Designing an antibody against a bacterial OB-fold protein

The target is an OB-fold domain-containing protein from a Gammaproteobacteria bacterium, possibly one domain of the full protein. The site spans a mixed surface of strands, loops and a little helix, and the binder is an antibody Fv. All structures and binding effects here are computed, not measured.

Target sequence: MNLKPSLITFILAACFSGNVLAQYTGPTTGQMHHLKEILEDSKDEQQVRIKGYLIEKTGDETYLFESDNHVISVEIEQEDFPRQEFNETHLIEITGEVDRDKGEQPEIEVDSITIVK

Starting antibody: VH: EVQLQESGPSLVKPSQTLSLTCSVTGDSVTDLSWSWIRKFPGNKLEYMGYIDDLGDTYYHPSLKSRISITRDTSKNQYYLQLNSVTTEDTATYYCARDSLRYWGQGTSVTVSS VL: DIVLTQSPATLSVTPGDSVSLSCRASQSVSYDLHWYQQKSHESPRLLIKYESILVSGIPSRFSGSGSGTDFTLSINSVETEDFGMYFCQQNETDVITFGGGTKLEIK

Computed backbone of the complex, before any changes:
Amino acid sequence: MNLKPSLITFILAACFSGNVLAQYTGPTTGQMHHLKEILEDSKDEQQVRIKGYLIEKTGDETYLFESDNHVISVEIEQEDFPRQEFNETHLIEITGEVDRDKGEQPEIEVDSITIVK
Amino acid sequence: EVQLQESGPSLVKPSQTLSLTCSVTGDSVTDLSWSWIRKFPGNKLEYMGYIDDLGDTYYHPSLKSRISITRDTSKNQYYLQLNSVTTEDTATYYCARDSLRYWGQGTSVTVSS
Amino acid sequence: DIVLTQSPATLSVTPGDSVSLSCRASQSVSYDLHWYQQKSHESPRLLIKYESILVSGIPSRFSGSGSGTDFTLSINSVETEDFGMYFCQQNETDVITFGGGTKLEIK
């Protein structure tokens, strides 16, 4: 992968979709919605909107996200967490973009989290 | 929290259609995938299929000619229909969510004359 | 279809013993191997996801290990509530399959 780190993409997405984007939770054109397809077919910087669970914290800002029996590593900055507490039993919806480095498993740079009731 | 409950007949005659309902509370059937699994006498588990968030279905190849999984989003329910049953379809049927993370209590179905 | 072979079929132990249950896949399932417990008259209960991730609320005496084709569920110091059936399940292919189960019973 010769693409830039998704941090730059996250900043642009945050400007578009930060705390204000929490008010618009509908679909957007060009997003992938299924983790199986994201793992198999996504390109670097691919936009995603998927529902699932944070099942394990794996690092300082990294977590394991599960959707329909598939998992992906996600990066979530502290300021992007909702104020409402949640855990691995709560369904959430994340938006963000794929970070796909050459020869590595894809990850998602999360732009927003909504707790699904 | 998410809860699932199976309902339907406990006795079905051979060659009839088995119809089961899964009633879901605590979350929407339009969120993630919703599955049917069965457990035969002798403790063998079989994954039957699912319906996803878009309403598309997957069926185990051995069942695809006679299985149907549908949903009613207004009732927050999804359904199993299994056509042309035989005594070999006698099992406990479970509905489950999200790759088997949450399970219903199961409903026992006997296929017998 | 991927066949999951669990051994032993029955394991008789005294509470306090430590045990290991085996699941072997007919071809690699990478890390897509999951473990369930089912007690009499109950629904299956997810214990371990993706070979080694302990589900919240499951006692820490349960652990999982392995990769590829050979997987192990370990129970350190079996308690009386642990007796029942244990199943492995894979999701690496489009056809999800379960193992035949191991019955853990009191000696």
């Amino acid at each position: 992968m010769n693409l830039k780190p998704s941090l730059i993409t996250f900043i642009l997405a945050a400007c578009f979709s930060g705390n204000v984007l929490a008010q618009y939770t509908g679909p957007t054109t060009g997003q992938m919605h299924h983790l199986k397809e994201i793992l198999e077919d996504s390109k670097d910087e691919q936009q995603v909107r998927i529902k699932g669970y944070l099942i394990e914290k794996t690092g300082d800002e990294t977590y394991l996200f599960e959707s329909d029996n598939h998992v992906i590593s996600v990066e979530i900055e502290q300021e992007d967490f909702p104020r409402q507490e949640f855990n691995e039993t709560h369904l959430i919806e994340i938006t963000g973009e794929v970070d796909r480095d050459k020869g590595e498993q894809p990850e998602i740079e999360v732009d927003s989290i909504t707790i699904v009731k | 929290e998410v809860q699932l409950q199976e309902s339907g007949p406990s006795l079905v005659k051979p060659s009839q259609t088995l119809s089961l309902t899964c009633s879901v509370t605590g979350d929407s059937v339009t969120d993630l995938s919703w599955s049917w699994i069965r457990k035969f006498p002798g403790n063998k588990l079989e994954y039957m299929g699912y319906i996803d968030d878009l309403g598309d279905t997957y069926y185990h190849p051995s069942l695809k000619s006679r299985i149907s999984i549908t949903r009613d989003t207004s009732k927050n329910q999804y359904y199993l229909q299994l056509n042309s049953v035989t005594t070999e379809d006698t099992a406990t049927y479970y509905c489950a969510r999200d790759s088997l993370r949450y399970w219903g209590q199961g409903t026992s179905v006997t296929v017998s004359s | 279809d991927i066949v999951l072979t669990q051994s032993p079929a029955t394991l008789s132990v005294t509470p306090g013993d430590s045990v290991s249950l085996s699941c072997r896949a007919s071809q690699s399932v990478s890390y897509d191997l999951h473990w369930y417990q089912q007690k009499s008259h109950e629904s299956p209960r997810l214990l371990i996801k993706y070979e080694s991730i302990l589900v919240s609320g499951i006692p820490s005496r349960f652990s999982g290990s392995g990769s590829g084709t050979d997987f192990t569920l370990s129970i350190n110091s079996v308690e009386t509530e642990d007796f029942g059936m244990y199943f492995c399940q894979q999701n690496e292919t489009d056809v999800i399959t379960f193992g035949g189960g191991t019955k853990l019973e009191i000696k």

Numbering runs sequentially along each chain, not by an antibody scheme. At the start, the heavy chain meets target H34, K51, Y53, D68 and L91, while the light chain covers target I55, E66 and V71 and reaches K36 and E88. Both chains touch target N69. Each design is built on, and compared with, the best so far, called the reference.

What does heavy-chain D98Q do? Predicted binding is about the same, so the reference stays. The aspartate sits close to target D68, a pairing of like charges, whereas glutamine only grazes target D68 and N69. Heavy-chain R101 meanwhile loses its contact with target Y53 and its salt bridge to E66, which may offset any relief.

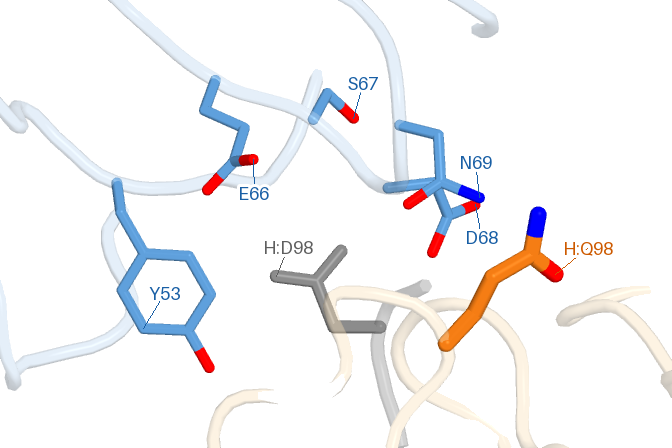
Heavy-chain D98Q near target E66, D68 and N69, with the old side chain gray, the new one orange and target residues blue. The close-ups each come from a single predicted structure, whose polar contacts are dashed; some don't hold up in repeat predictions, and the text doesn't count them.

How do heavy-chain L32G and D98M fare with light-chain L54R? The design is far less likely to bind, by the model, and cannot be placed reliably. Heavy-chain L32 rests against target K51, D68 and L91, and glycine has no side chain to fill that space. This is a plausible cause, though the mutations are not separated.

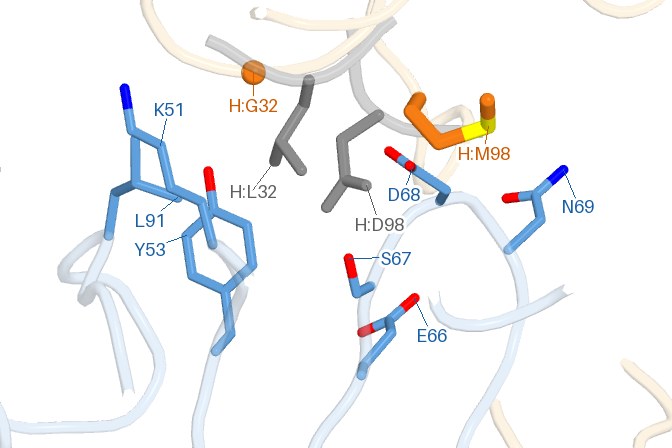
Heavy-chain L32G and D98M with target K51, Y53, D68, N69 and L91.

What about heavy-chain L32F with light-chain Y50M? Predicted binding is much weaker, and the binding arrangement is uncertain. Phenylalanine may be too bulky for the leucine's place. Methionine, for its part, lacks the ring that light-chain Y50 lays against target I55 and V71 and the hydroxyl that bonds to E66.

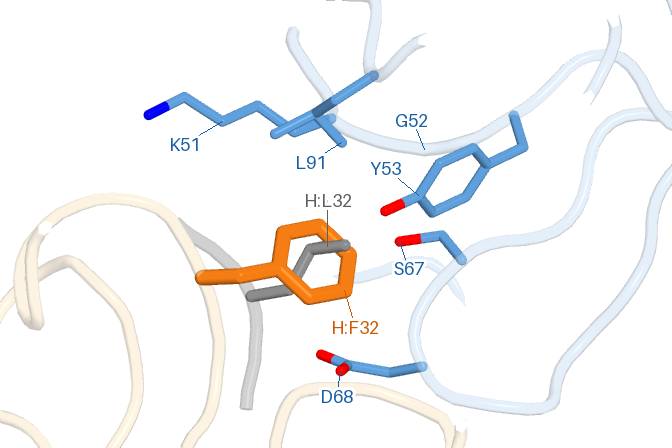
Heavy-chain L32F among target K51, Y53, D68 and L91.

What happens with heavy-chain G26S, S33A and D98R? This is a poorer predicted binder, with no dependable modelled complex. Arginine might seem a natural partner for target D68, but alanine removes the hydroxyl that heavy-chain S33 offers that same residue. Heavy-chain G26 only skims target K117. The individual effects remain unknown.

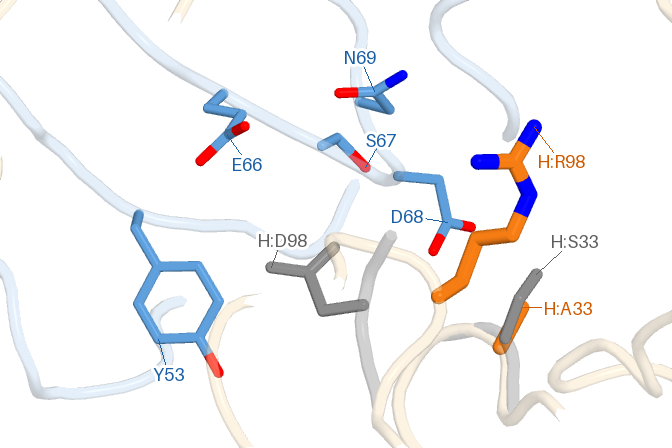
Heavy-chain S33A and D98R, laid onto the earlier design's pose, near target E66, D68 and N69.

How does light-chain D32Y compare? Predicted binding is much stronger, and this design becomes the reference. The aspartate in CDR-L1 has no steady partner, while tyrosine lies against target H70. A broad aromatic ring suits a histidine neighbour, and the new contact probably explains the gain, which comes even though heavy-chain R101 lets go of target Y53 and E66.

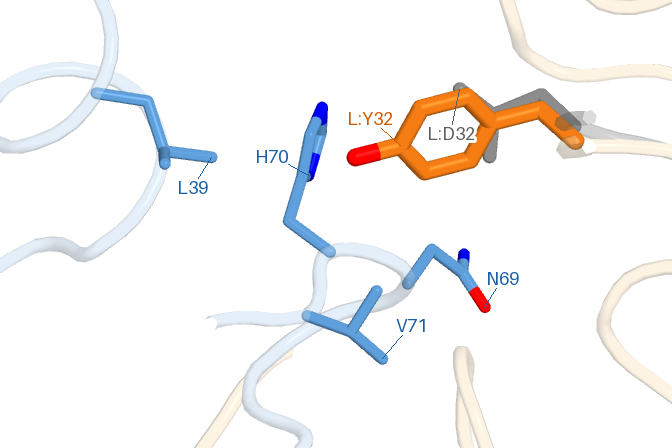
Light-chain D32Y beside target L39, N69, H70 and V71.

What does light-chain Y31G do next door? It is predicted to be harmless, with no clear gain, and is not kept. The contact with target V71 disappears, but light-chain Y32 picks up a hydrogen bond to that residue's backbone. Heavy-chain L32 also leaves target Y53, and light-chain Y50 loses a bond to the target N69 backbone. The ring at light-chain 31 appears dispensable.

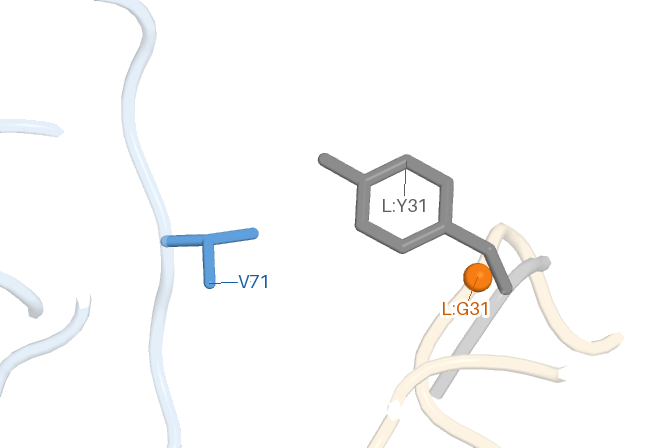
Light-chain Y31G next to target V71.

Where do heavy-chain D31Y and light-chain K49D lead? The pair is predicted to be very harmful, and the model finds no convincing placement. Heavy-chain D31 forms a salt bridge with target K51, and light-chain K49 forms one with target E66. Neither replacement can keep its bridge, and the new aspartate would face a like charge, so either could be responsible.

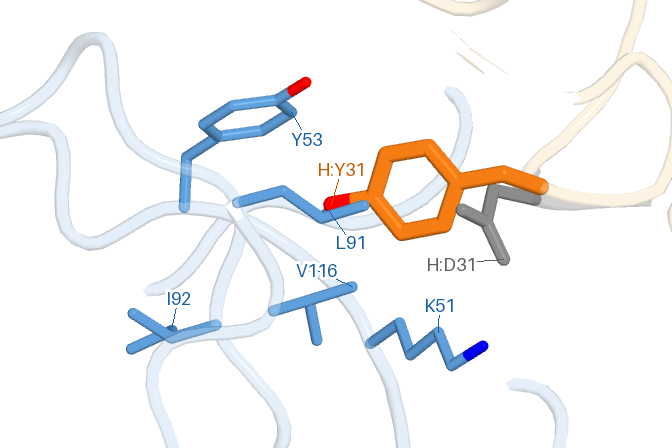
Heavy-chain D31Y, laid onto the earlier design's pose, near target K51, Y53 and L91.

What comes of heavy-chain L54D with light-chain Y31I? The design is a better predicted binder, and both mutations enter the reference. The leucine leans on target H34, whereas aspartate hydrogen-bonds to target H33, a natural pairing of carboxylate and histidine. Isoleucine only brushes target V71, and heavy-chain D31 gains contact with target K51. The new hydrogen bond may help, but it is not tested alone.

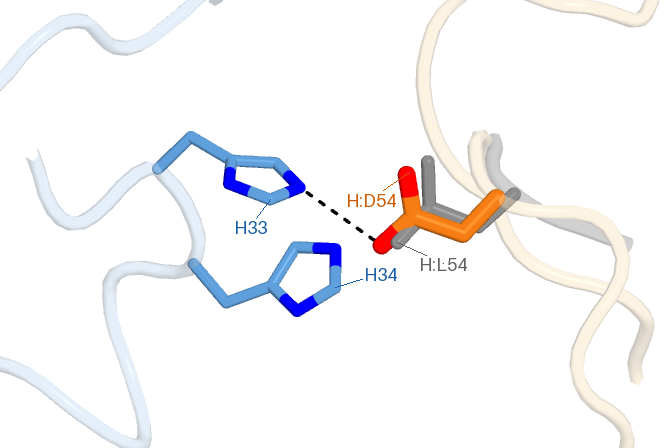
Heavy-chain L54D with target H33 and H34.

How about heavy-chain D98E with light-chain Y32F and D94I? Predicted binding is far weaker, with no trustworthy structure. Glutamate keeps the negative charge near target D68 and may disturb the aspartate's hydrogen bond to its backbone. Phenylalanine keeps a ring for target H70 but drops the hydroxyl, and isoleucine cannot form the salt bridge to target K36. The blame cannot be divided.

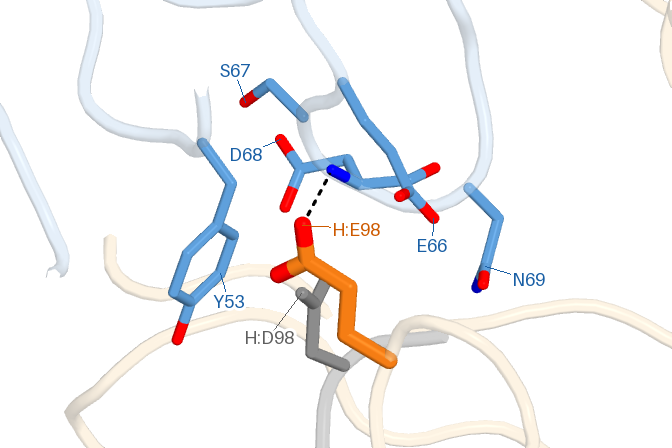
Heavy-chain D98E near target E66, D68 and N69.

What is the effect of heavy-chain D53Y with light-chain D94G? By the model, the design is less likely to bind. Tyrosine trades a hydrogen bond to target H34 for one to the H33 backbone and rests on both histidines, while heavy-chain D54 switches from target H33 to H34. Glycine gives up the salt bridge to target K36, and heavy-chain D31 loses some contact with target K51. The added ring apparently does not cover these losses.

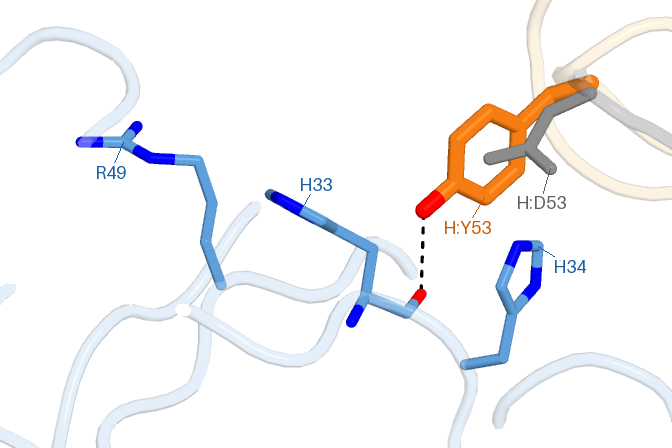
Heavy-chain D53Y near target H33, H34 and R49.

How do heavy-chain Y58S, D98M and S99G do together? Predicted binding is stronger, and all three join the reference. Methionine lies along target D68 and N69, replacing the aspartate's hydrogen bonds and removing its like-charge pairing. Glycine surrenders the serine's bonds to target E66 and N69, while light-chain N91 gains contact with target N69. Heavy-chain 58 has no steady contact either way. Uncharged packing beside target D68 may be the benefit, but since the glutamine design makes no difference, removing the charge is probably not enough.

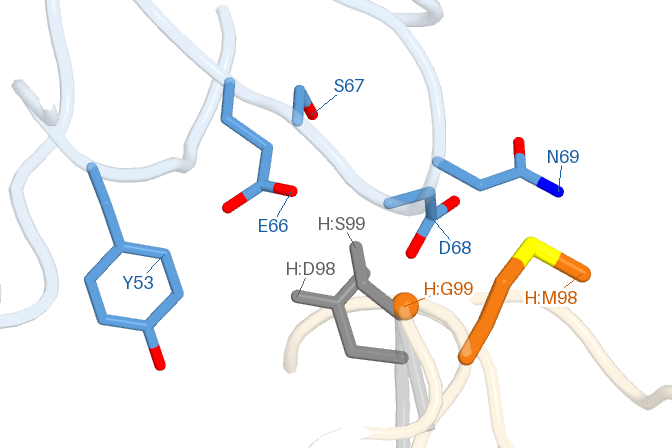
Heavy-chain D98M and S99G with target E66, D68 and N69.

What follows from heavy-chain D53N with light-chain Y32A? The result is a much poorer predicted binder. Asparagine loses the hydrogen bond to target H34, and heavy-chain D54 again moves over from target H33. Alanine is too short to reach target H70, and light-chain Y50 slips away from target N69, with small gains elsewhere. The result fits the earlier value of tyrosine at light-chain 32, though both mutations may contribute.

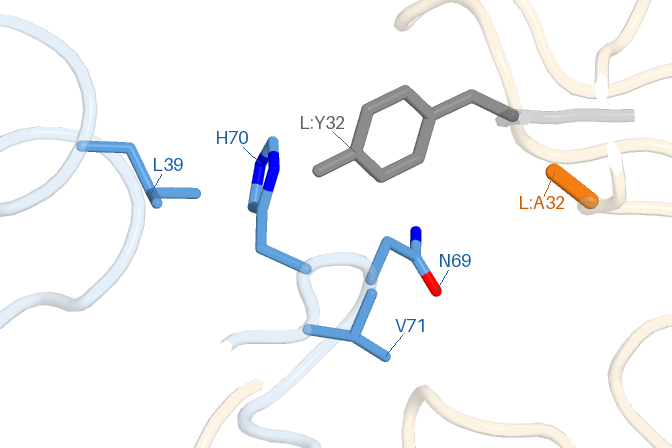
Light-chain Y32A near target L39, N69, H70 and V71.

What do light-chain I31Y, I53Y and N91K bring? Together they are predicted to be strongly harmful. The restored tyrosine at 31 hardly reaches target V71, and the one at 53 settles against target E56. Lysine still touches target N69 but lacks the asparagine's bond to its backbone. Heavy-chain G99 gains a bond to target N69, yet light-chain Y50 loses its grip on target N69 and H70, suggesting a poorer fit along this loop.

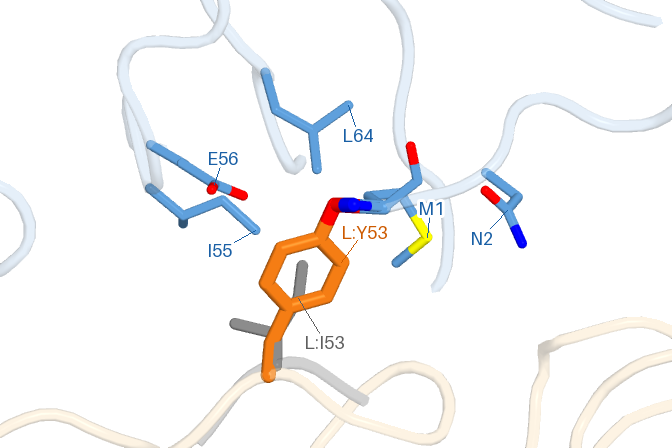
Light-chain I53Y near target I55, E56 and L64.

And heavy-chain S33K on its own? The antibody is much less likely to bind, by the model, and its position on the target becomes uncertain. Serine hydrogen-bonds to target D68 through both backbone and side chain. Lysine offers the opposite charge to that aspartate, but is probably too long for such a close fit.

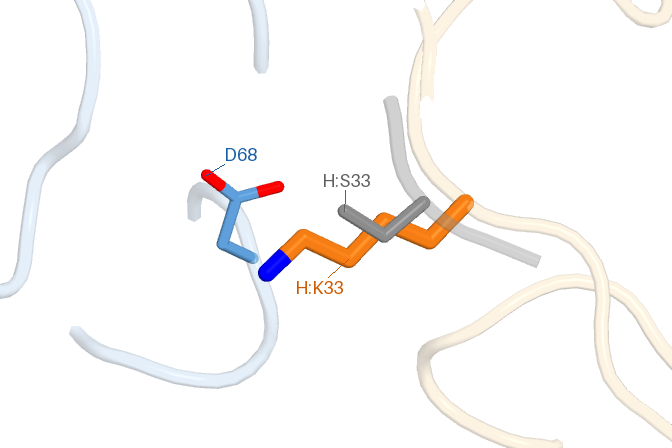
Heavy-chain S33K next to target D68.

What difference does heavy-chain R97H make? Predicted binding is essentially unchanged, and the reference keeps its arginine. That residue hydrogen-bonds to target Y53, which the shorter histidine only just reaches. The bond seems to contribute little.

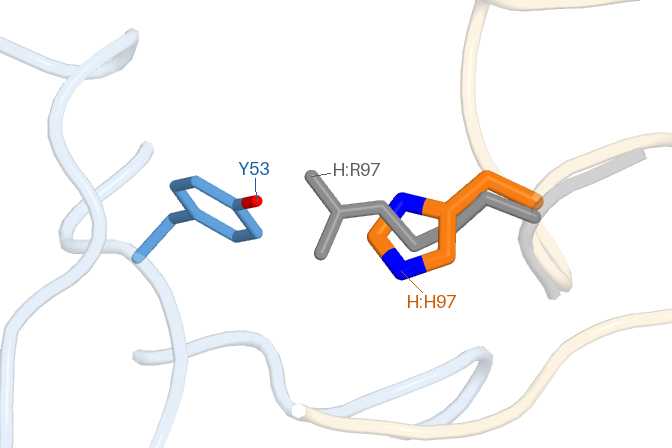
Heavy-chain R97H beside target Y53.

How does heavy-chain D31V fare with light-chain Y32D and Y50D? Predicted binding falls sharply, and no reliable complex emerges. Valine cannot form the salt bridge to target K51. The aspartates replace rings that cover target I55, E66 and N69 through V71, and the one at light-chain 50 would bring negative charge toward target E66. Any of these could be costly.

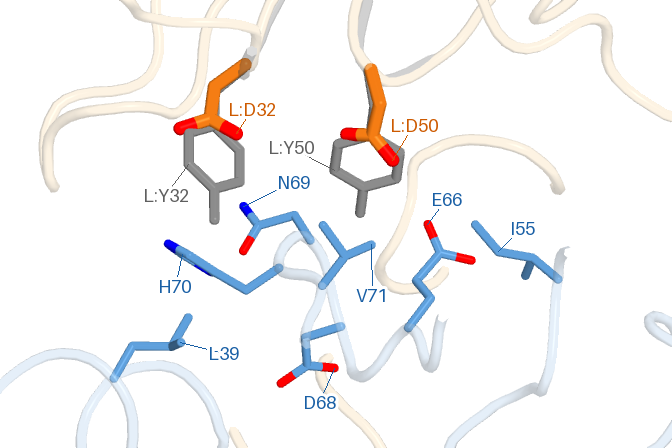
Light-chain Y32D and Y50D, laid onto the earlier design's pose, near target I55, E66, N69, H70 and V71.

What about heavy-chain D53E with light-chain Y32W? This combination is predicted to be harmful. Tryptophan extends the contact from target H70 to L39 and V71, but the longer glutamate loses the hydrogen bond to target H34. Heavy-chain D52 and D54 pick up contacts with that histidine, and heavy-chain R97 with target Y53. The extra contacts do not explain the decline, and tryptophan's own effect stays unresolved.

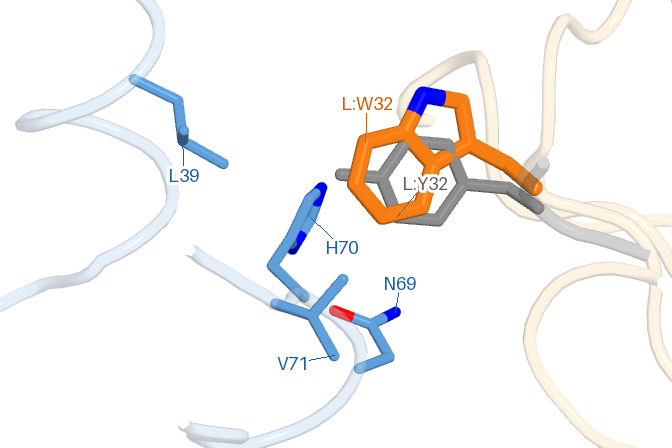
Light-chain Y32W with target L39, H70 and V71.

What happens with heavy-chain G99N and light-chain Y50L and I96T? The design is a poorer predicted binder. Asparagine adds a hydrogen bond to target E66, and light-chain 96 stays marginal to target N69. Leucine retains only target V71 from the tyrosine's broad footprint, losing the bonds to E66 and the N69 and H70 backbone. That probably outweighs the new contacts of light-chain Y32 with target V71 and light-chain I53 with target E56.

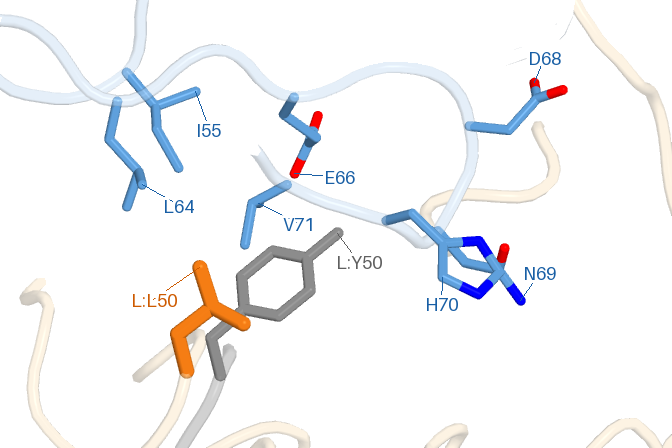
Light-chain Y50L among target I55, E66, N69, H70 and V71.

The best design overall carries heavy-chain L54D, Y58S, D98M and S99G with light-chain Y31I and D32Y. Its predicted binding is far stronger than the starting antibody's, and the model is confident in its interface.

Final antibody: VH: EVQLQESGPSLVKPSQTLSLTCSVTGDSVTDLSWSWIRKFPGNKLEYMGYIDDDGDTSYHPSLKSRISITRDTSKNQYYLQLNSVTTEDTATYYCARMGLRYWGQGTSVTVSS VL: DIVLTQSPATLSVTPGDSVSLSCRASQSVSIYLHWYQQKSHESPRLLIKYESILVSGIPSRFSGSGSGTDFTLSINSVETEDFGMYFCQQNETDVITFGGGTKLEIK

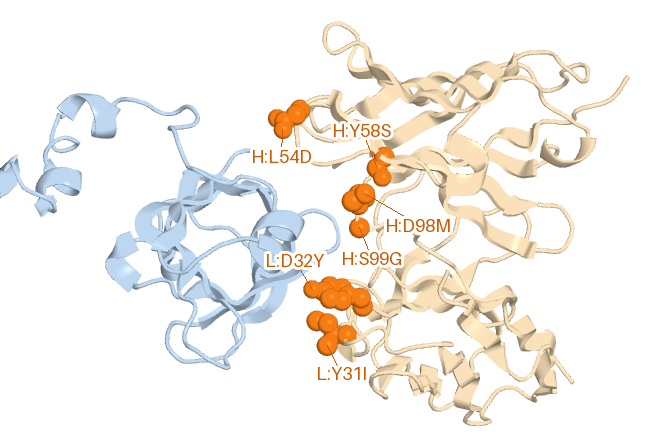
The final complex, with the target pale blue, the antibody pale orange and side chains that differ from the start as orange spheres.

For this target, the predictions favor a close fit around target E66 through V71. The clearest single-mutation evidence supports tyrosine at light-chain 32, against target H70, and serine over lysine at heavy-chain 33, beside target D68. Combined mutations suggest keeping light-chain Y50 for its ring and hydrogen bonds, light-chain N91 for target N69, and a mid-sized hydrophobic residue at heavy-chain 32. Methionine at heavy-chain 98 is favored in company with glycine at 99.

Around that centre, the predictions favor aspartates at heavy-chain 53 and 54 for target H34 and H33, and salt bridges from heavy-chain D31 to target K51, light-chain K49 to target E66 and light-chain D94 to target K36, though none is tested alone. Light-chain 31 and heavy-chain 97 appear tolerant. The changes to avoid are those that strip the central light-chain tyrosines, crowd heavy-chain 33 or place negative charge opposite target E66.